# Designing a minibinder for a Clostridial DUF5071 protein

How does a small protein settle on a surface that is both charged and oily? The site on our target, a DUF5071 domain-containing protein from Clostridia, mixes carboxylates and lysines with aromatic rings and methionine. A binder must cover nonpolar surface without stranding charges away from water or a partner.

Target sequence: MTSLRDLIPKHKFDNSTIDQLCKLIDNEIEPIIFDLLKWLQDYNWPIAKDILPVVVLHQSIAMPHILTILQGNDIMWKYWVIKLMIPYLIYPNKQLVKSELERLSSLEIINEDIREIVNLSKDSLHFTIPDKHN

Starting binder, 71 residues: MDEIELRLNLFRLRRFLKKNGKKYPELAKEAEEVLYNYSKFYVSYSPDNPPIPSEEFIQKLESVVEKVEKQ

Folding the sequences together gives this model.
Amino acid sequence: MTSLRDLIPKHKFDNSTIDQLCKLIDNEIEPIIFDLLKWLQDYNWPIAKDILPVVVLHQSIAMPHILTILQGNDIMWKYWVIKLMIPYLIYPNKQLVKSELERLSSLEIINEDIREIVNLSKDSLHFTIPDKHN
Amino acid sequence: MDEIELRLNLFRLRRFLKKNGKKYPELAKEAEEVLYNYSKFYVSYSPDNPPIPSEEFIQKLESVVEKVEKQ
């Protein structure tokens, strides 16, 4: 039996465990979901494209970690999470990140890196608006 | 240079190439070379155990980033 931690990709081209990861339910994958999210730190890594659907599928257990990423100092990690995951969150999970997106959208723009985060966060707030006729 | 700064600098090169690469073809070539060396040199890169970049790679990366950020 492969241990759970052995399913974490070992390098940027390691897609050997993706089929197994896709079969896990929330309770089974939860102990490694943060380690999987680390593979979104650069979406130019080939493995990131395979990991994205897995972490989106398990978004409910990923939400505390997504908040940690948005609150942290890794600008590129939060850029990719906002760009790639936020649009695919179900509405209740979009509400969990709303105040953090508001904070990020209000940052003082001191350089182009921050400008991109601010603009991306502003665009992403549109995904948090419920349909008028729920 | 820690790994967070490394990834930010690589992103800065990719941003330059997308927005300004055609305007500055010689600088674009330098940026593409750094990105190519990163992709080739760091095949076994892992976020949990990132390899230590060589001093030569870091010096080249910093030099090119400084140039692209002036544009």
């Amino acid at each position: 039996m492969t241990s759970l931690r052995d399913l974490i990709p070992k390098h940027k081209f390691d897609n050997s465990t993706i089929d197994q990861l896709c079969k896990l339910i929330d309770n089974e994958i939860e102990p490694i979901i943060f380690d999987l999210l680390k593979w979104l730190q650069d979406y130019n890594w080939p493995i990131a494209k395979d990991i994205l659907p897995v972490v989106v599928l398990h978004q409910s257990i990923a939400m505390p970690h997504i908040l940690t990423i948005l609150q942290g100092n890794d600008i590129m990690w939060k850029y990719w999470v906002i760009k790639l995951m936020i649009p695919y969150l179900i509405y209740p999970n979009k509400q969990l990140v709303k105040s953090e997106l508001e904070r990020l959208s209000s940052l003082e723009i001191i350089n182009e890196d921050i400008r991109e985060i601010v603009n991306l966060s502003k665009d992403s707030l549109h995904f948090t608006i419920p349909d008028k006729h729920n | 240079m820690d790994e967070i700064e490394l990834r930010l600098n690589l992103f800065r090169l990719r941003r330059f190439l997308k927005k300004n690469g055609k305007k500055y073809p010689e600088l674009a070539k330098e940026a593409e070379e750094v990105l190519y060396n990163y992709s080739k040199f760091y095949v076994s890169y892992s976020p949990d155990n990132p390899p230590i970049p060589s001093e030569e790679f870091i010096q080249k990366l910093e030099s090119v980033v400084e140039k692209v950020e002036k544009q």

All structures and effects here come from computation, and none from experiment. Each variant is built on, and compared with, the best design so far, which we call the template.

## The first helix

Q: Does R15→I impair predicted binding to the target?

A: Yes, severely. The binder's R15 forms salt bridges with the target's D113 and E116 and rests against E112. Isoleucine offers this acidic cluster no countercharge, which probably explains why the variant finds no reliable placement.

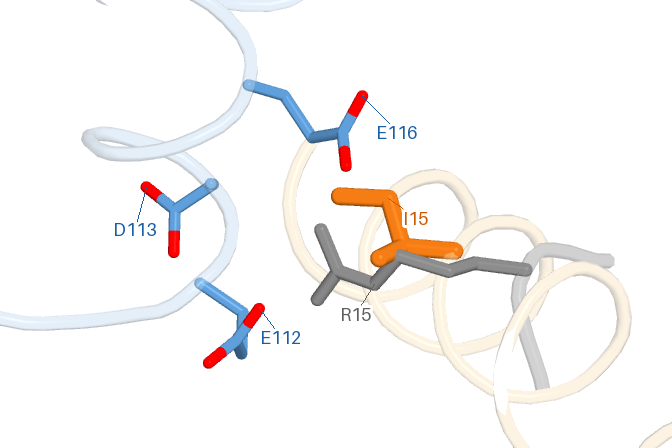
R15→I beside target E112, D113 and E116, with the old side chain gray, the new one orange and target residues blue. These views use one predicted model apiece and draw its polar contacts as dashes; some don't hold up in repeat predictions, and the text doesn't count them.

Q: Is modelled binding preserved, improved or reduced following I4→A/R14→K?

A: Preserved. Alanine still lies against the target's D74, as isoleucine does, while K14 only grazes target D42 and N44, where R14 packs against N44. The pair is tolerated, but the template stays.

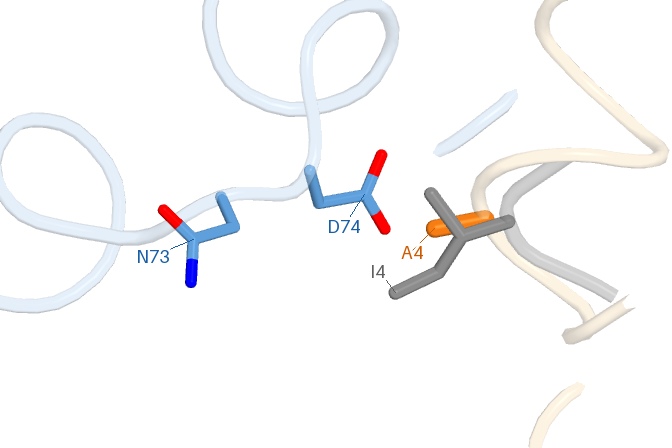
I4→A near target N73 and D74.

Q: Compared with the template, does the F11→L version have better predicted binding?

A: No, it is on a par. However, the binder moves. Its F11 nestles among the target's M76, Y79 and E116, whereas L11 meets C22, P53, V54 and L57. The ring may help specify the original site, so a tie does not make the two residues interchangeable. We keep F11.

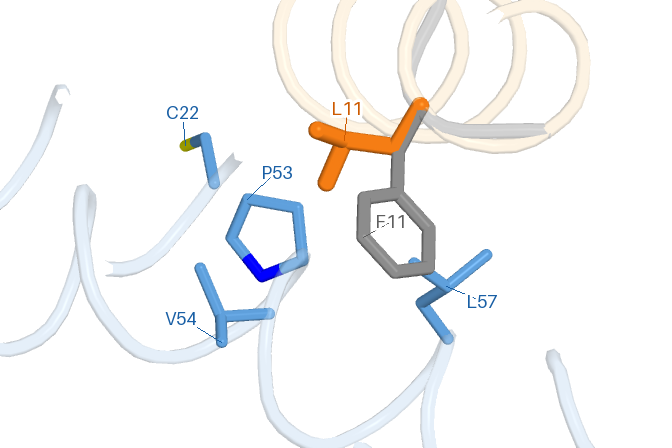
F11→L with target C22, P53, V54 and L57, the old binder laid onto the new pose.

Q: True or false: R7→L would favor binding in the model.

A: False; it would strongly disfavor it. The binder's R7 lies against target Q41 and W45 and forms a salt bridge with D74. Leucine yields no dependable pose, presumably because it supplies hydrocarbon without the reach or the charge.

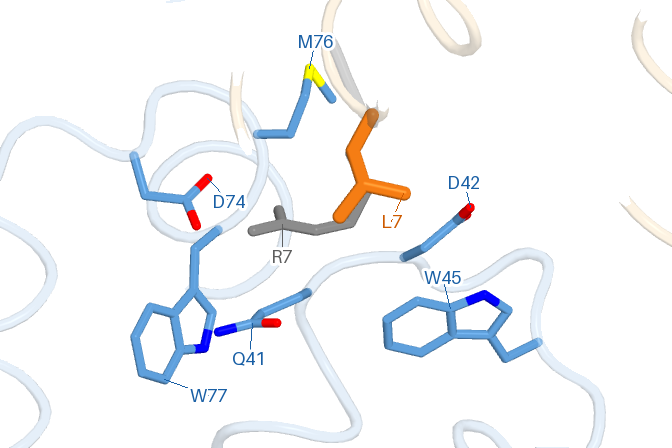
R7→L, laid onto the earlier pose, near target Q41, W45 and D74.

## The loop and its neighboring helices

Q: How would you rate D48→R for predicted binding?

A: Harmful, most likely. In the binder's loop, D48 forms a salt bridge with target K38 but also sits near the like-charged D35. Arginine leaves the placement uncertain; reversing the charge may simply trade one repulsion for another while adding bulk.

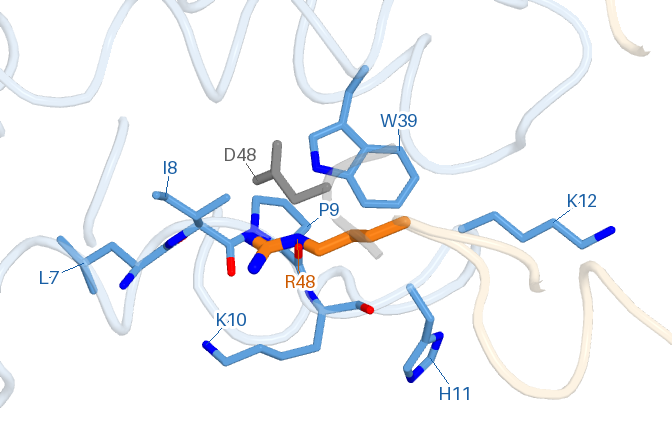
D48→R, laid onto the earlier pose, near target K10, H11, K12 and W39.

Q: Does D48→S impair predicted binding?

A: No, it improves it. Serine gives up the salt bridge and merely brushes target D35 and K38. Beside two opposite charges, a small neutral side chain plausibly does best because it repels neither. This variant becomes the template.

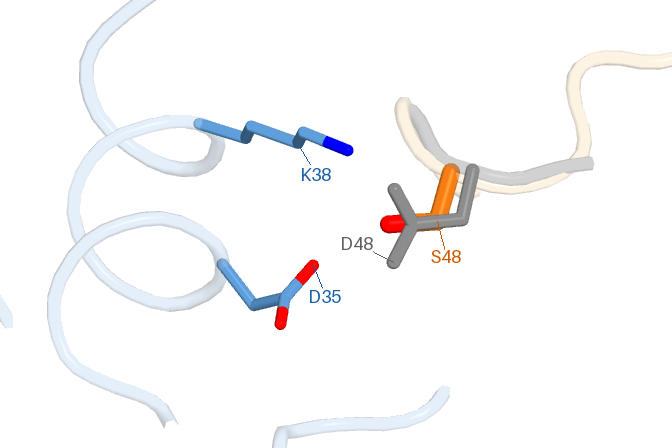
D48→S beside target D35 and K38.

Q: Is computed binding preserved, improved or reduced following S39→D?

A: Greatly reduced. S39, in the binder's second helix, just reaches target K12. Aspartate might seem a natural partner for that lysine, yet it makes no lasting contact. Elsewhere, binder F11 loses target Y79, and binder R14 loses a salt bridge to D42. The local contacts do not explain these distant losses.

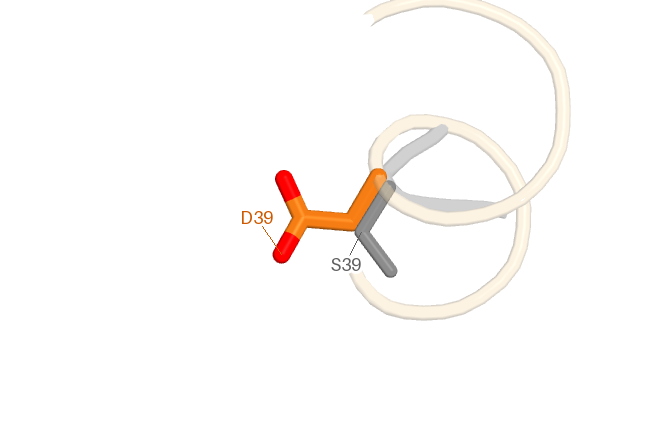
S39→D, the old binder laid onto the new pose, with no target residue close enough to draw.

Q: Against the template, does the Y45→Q version have better predicted binding?

A: No, it declines sharply. The binder's loop residue Y45 packs against target W45 and makes a backbone-to-backbone hydrogen bond with K12. Glutamine holds no steady contact, and the pose changes. Since it has the same backbone groups, the missing ring is the likely cause.

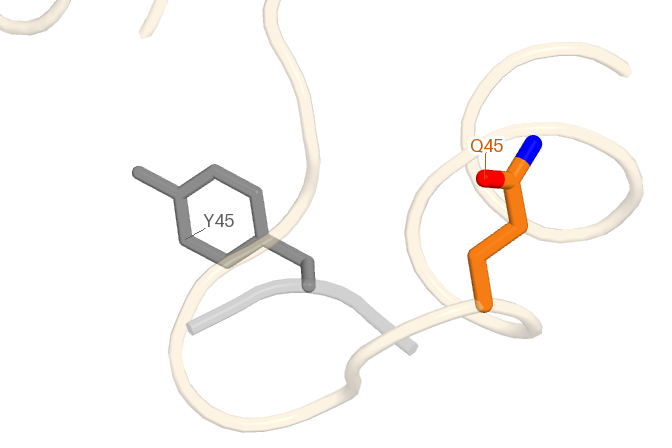
Y45→Q, the old binder laid onto the new pose, with no target residue close enough to draw.

Q: True or false: P47→K would favor modelled binding.

A: False; it would disfavor it greatly. The binder's P47 tucks against target K38, W39 and W45, and with lysine no convincing pose emerges. Proline stiffens a loop and fits well against tryptophan rings, and a flexible, charged chain probably sacrifices both advantages.

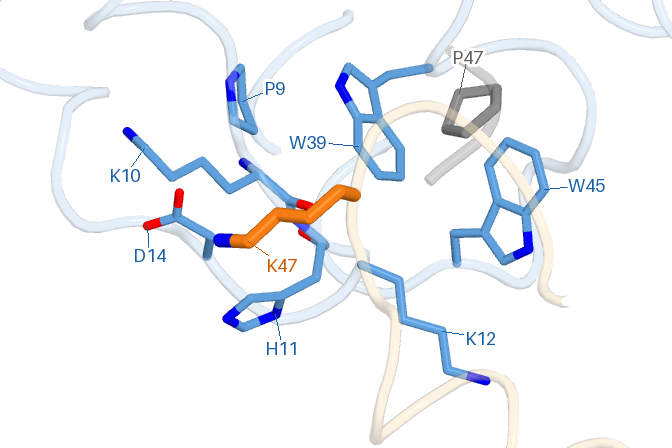
P47→K, laid onto the earlier pose, near target K12, W39 and W45.

Q: How would you rate E3→D/S44→D for predicted binding?

A: Beneficial, most likely. In the first helix, D3 now grazes target Q41, where E3 has no steady contact. In the loop, D44 lightly touches target K10 and H11, as serine does, and binder Y42 gains a backbone hydrogen bond to target K12. An acid may suit this lysine-rich stretch, but we cannot credit either replacement alone. Both enter the template.

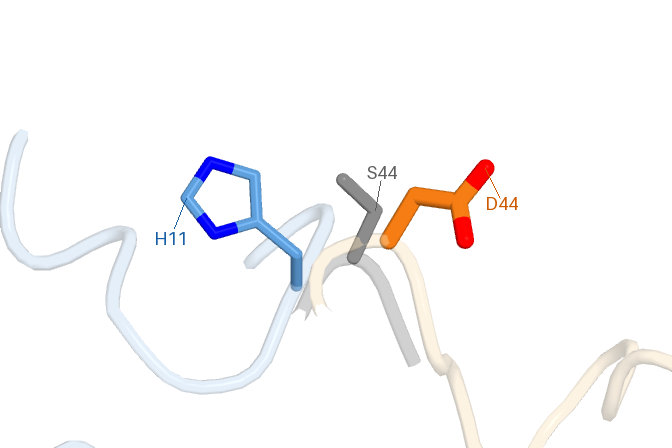
S44→D beside target H11.

## Along the helices

Q: Does K19→R impair predicted binding?

A: Yes, although the charge is unchanged. The binder's K19 forms a salt bridge with target E112. The variant adopts a different pose, with R19 lying against target K23 and hydrogen bonding to the backbone of K23 and L24. Arginine's branched tip may favor this alternative, so even a conservative replacement deserves a look at the structure.

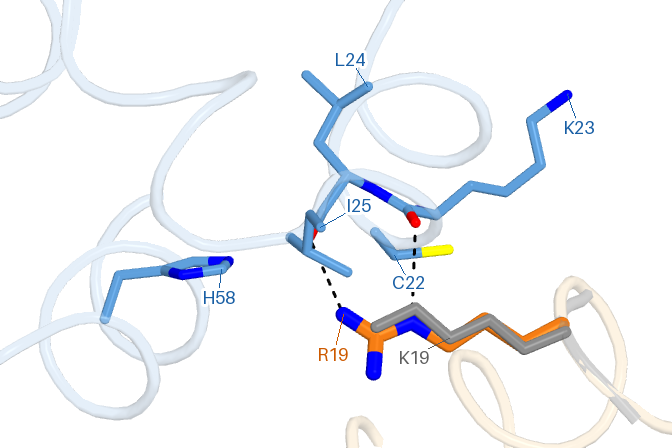
K19→R with target K23, L24 and their neighbors, the old binder laid onto the new pose.

Q: Is modelled binding preserved, improved or reduced following I4→K?

A: Improved. Isoleucine contacts only the target's D74, while lysine lies along both N73 and D74. No salt bridge appears, but a long, positively charged side chain plausibly suits this polar, acidic edge. K4 joins the template.

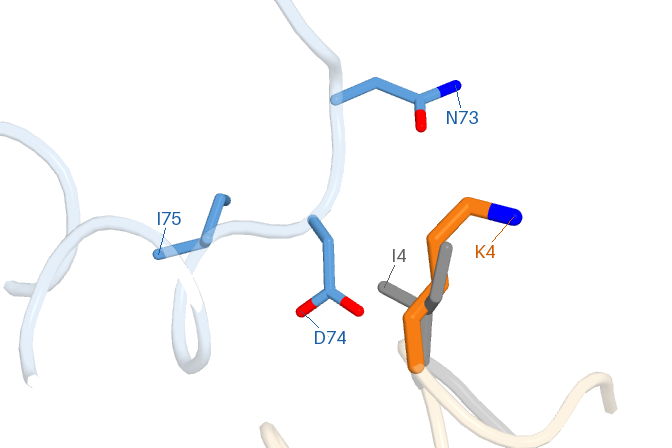
I4→K beside target N73, D74 and I75.

Q: Compared with the template, does the L8→M version have better predicted binding?

A: No, it declines. Both side chains pack against target I75, M76 and D113, but next door the binder's R7 loses a hydrogen bond to the backbone of target Q41. Branched leucine may seat the helix more precisely than flexible methionine does.

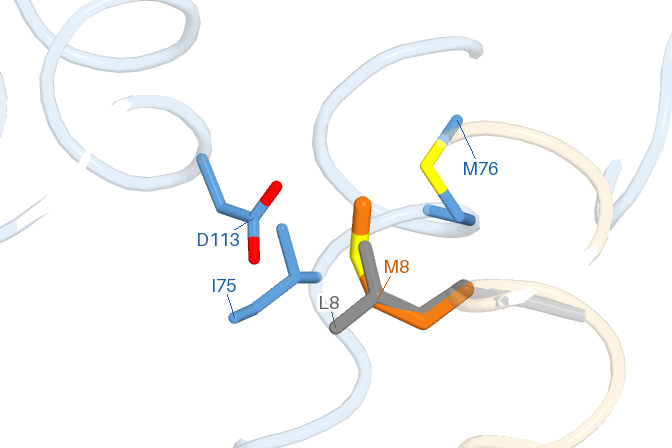
L8→M among target I75, M76 and D113.

Q: True or false: Y36→E would favor predicted binding.

A: False; binding would be about the same. Neither residue at this position in the binder's second helix stays in contact with the target, which probably explains why so large a chemical change matters so little. The template keeps Y36.

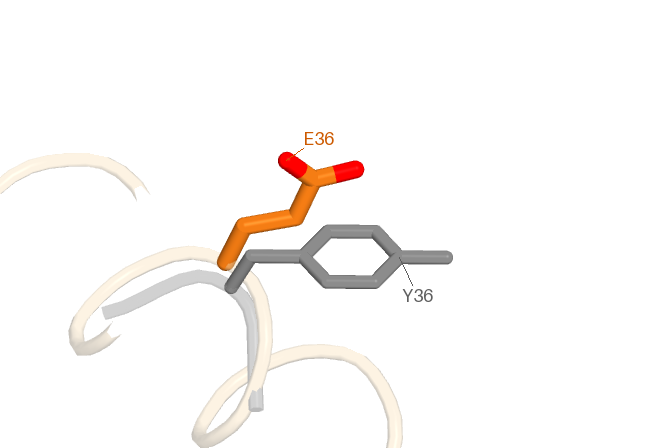
Y36→E, with no target residue close enough to draw.

Q: How would you rate R7→W for modelled binding?

A: Very harmful, most likely. In the template, R7 combines packing against target Q41 and W45, a hydrogen bond to the Q41 backbone and a salt bridge with D74. Tryptophan, like leucine, gives no trustworthy pose. Extra hydrophobic area apparently cannot replace arginine's charged, hydrogen-bonding tip.

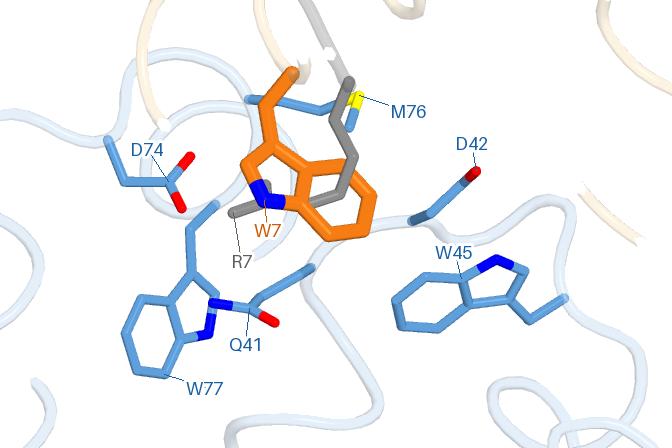
R7→W near target Q41, W45 and D74.

Q: Does R12→D impair predicted binding?

A: Yes, heavily. The binder's salt bridge with target D113 gives way to two negative charges close together, the likely cause of the decline. Binder Y45 also loses its packing against target K12. New contacts from binder F11 to target W80 and from binder R15 to E116 do not compensate.

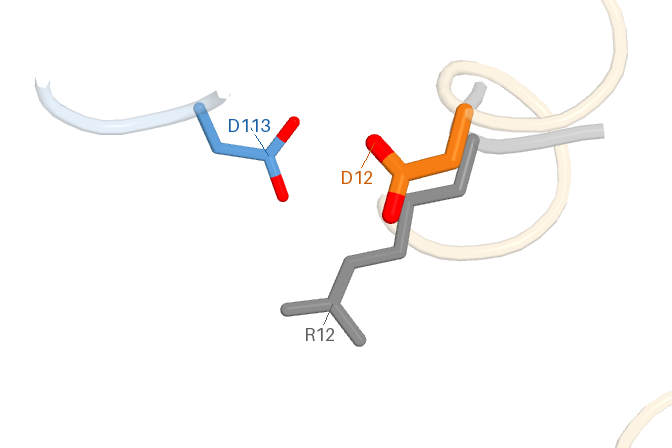
R12→D facing target D113.

Q: Is computed binding preserved, improved or reduced following K4→N/R12→H?

A: Much reduced. N4 keeps target D74 but loses N73, and H12 touches and hydrogen bonds to D113 in place of the salt bridge. Binder R7 and S48 gain hydrogen bonds to target Q41 and D35, but F11 loses target Y79 and E116, and R14 loses N44. Removing two positive charges beside acids may be the cost, though we cannot divide it between the replacements.

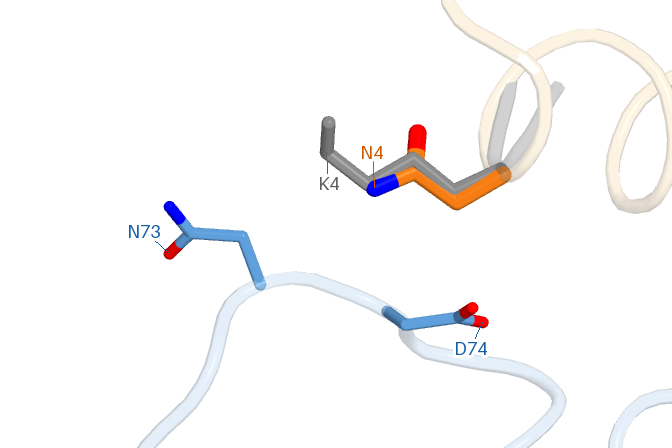
K4→N beside target N73 and D74.

## The whole interface

The best design carries E3→D/I4→K/S44→D/D48→S. Its predicted binding is far better than that of the starting binder, and its interface is modelled with confidence.

Final binder: MDDKELRLNLFRLRRFLKKNGKKYPELAKEAEEVLYNYSKFYVDYSPSNPPIPSEEFIQKLESVVEKVEKQ

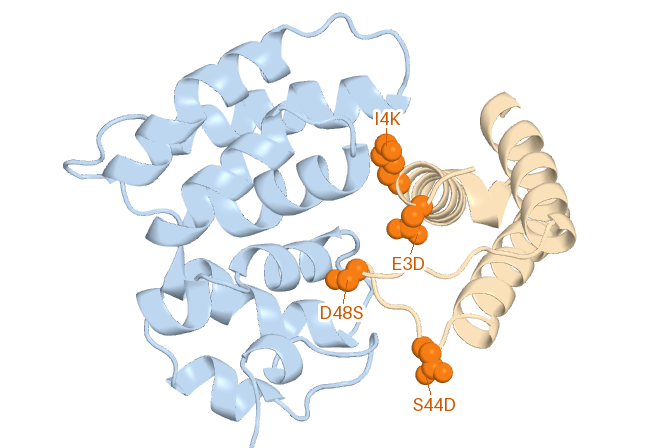
The final complex, with the target pale blue, the binder pale orange and side chains that differ from the start as orange spheres.

So what does this target want? The predictions favor a first helix rich in positive charge: R7 for the target's D74, R12 for D113, R15 for D113 and E116, and K19 for E112. K4 lies along N73 and D74, and R14 pairs with D42. Among these charges, the binder's L8 and F11 provide a branched side chain and an aromatic ring against target M76 and its neighbors.

In the loop, the models favor the rings of Y45 and P47 against the target's tryptophans, with V43 on target F13, S46 on W39 and a backbone hydrogen bond from Y42 to K12. Position 48 does best small and neutral, and aspartates at 3 and 44 help as a pair.

The predictions argue against hydrophobic replacements for R7 or R15, acids at 12 or 39, either charge at 48, and flexible polar chains in place of the loop's rings. Even look-alikes, methionine at 8 and arginine at 19, are expected to weaken binding.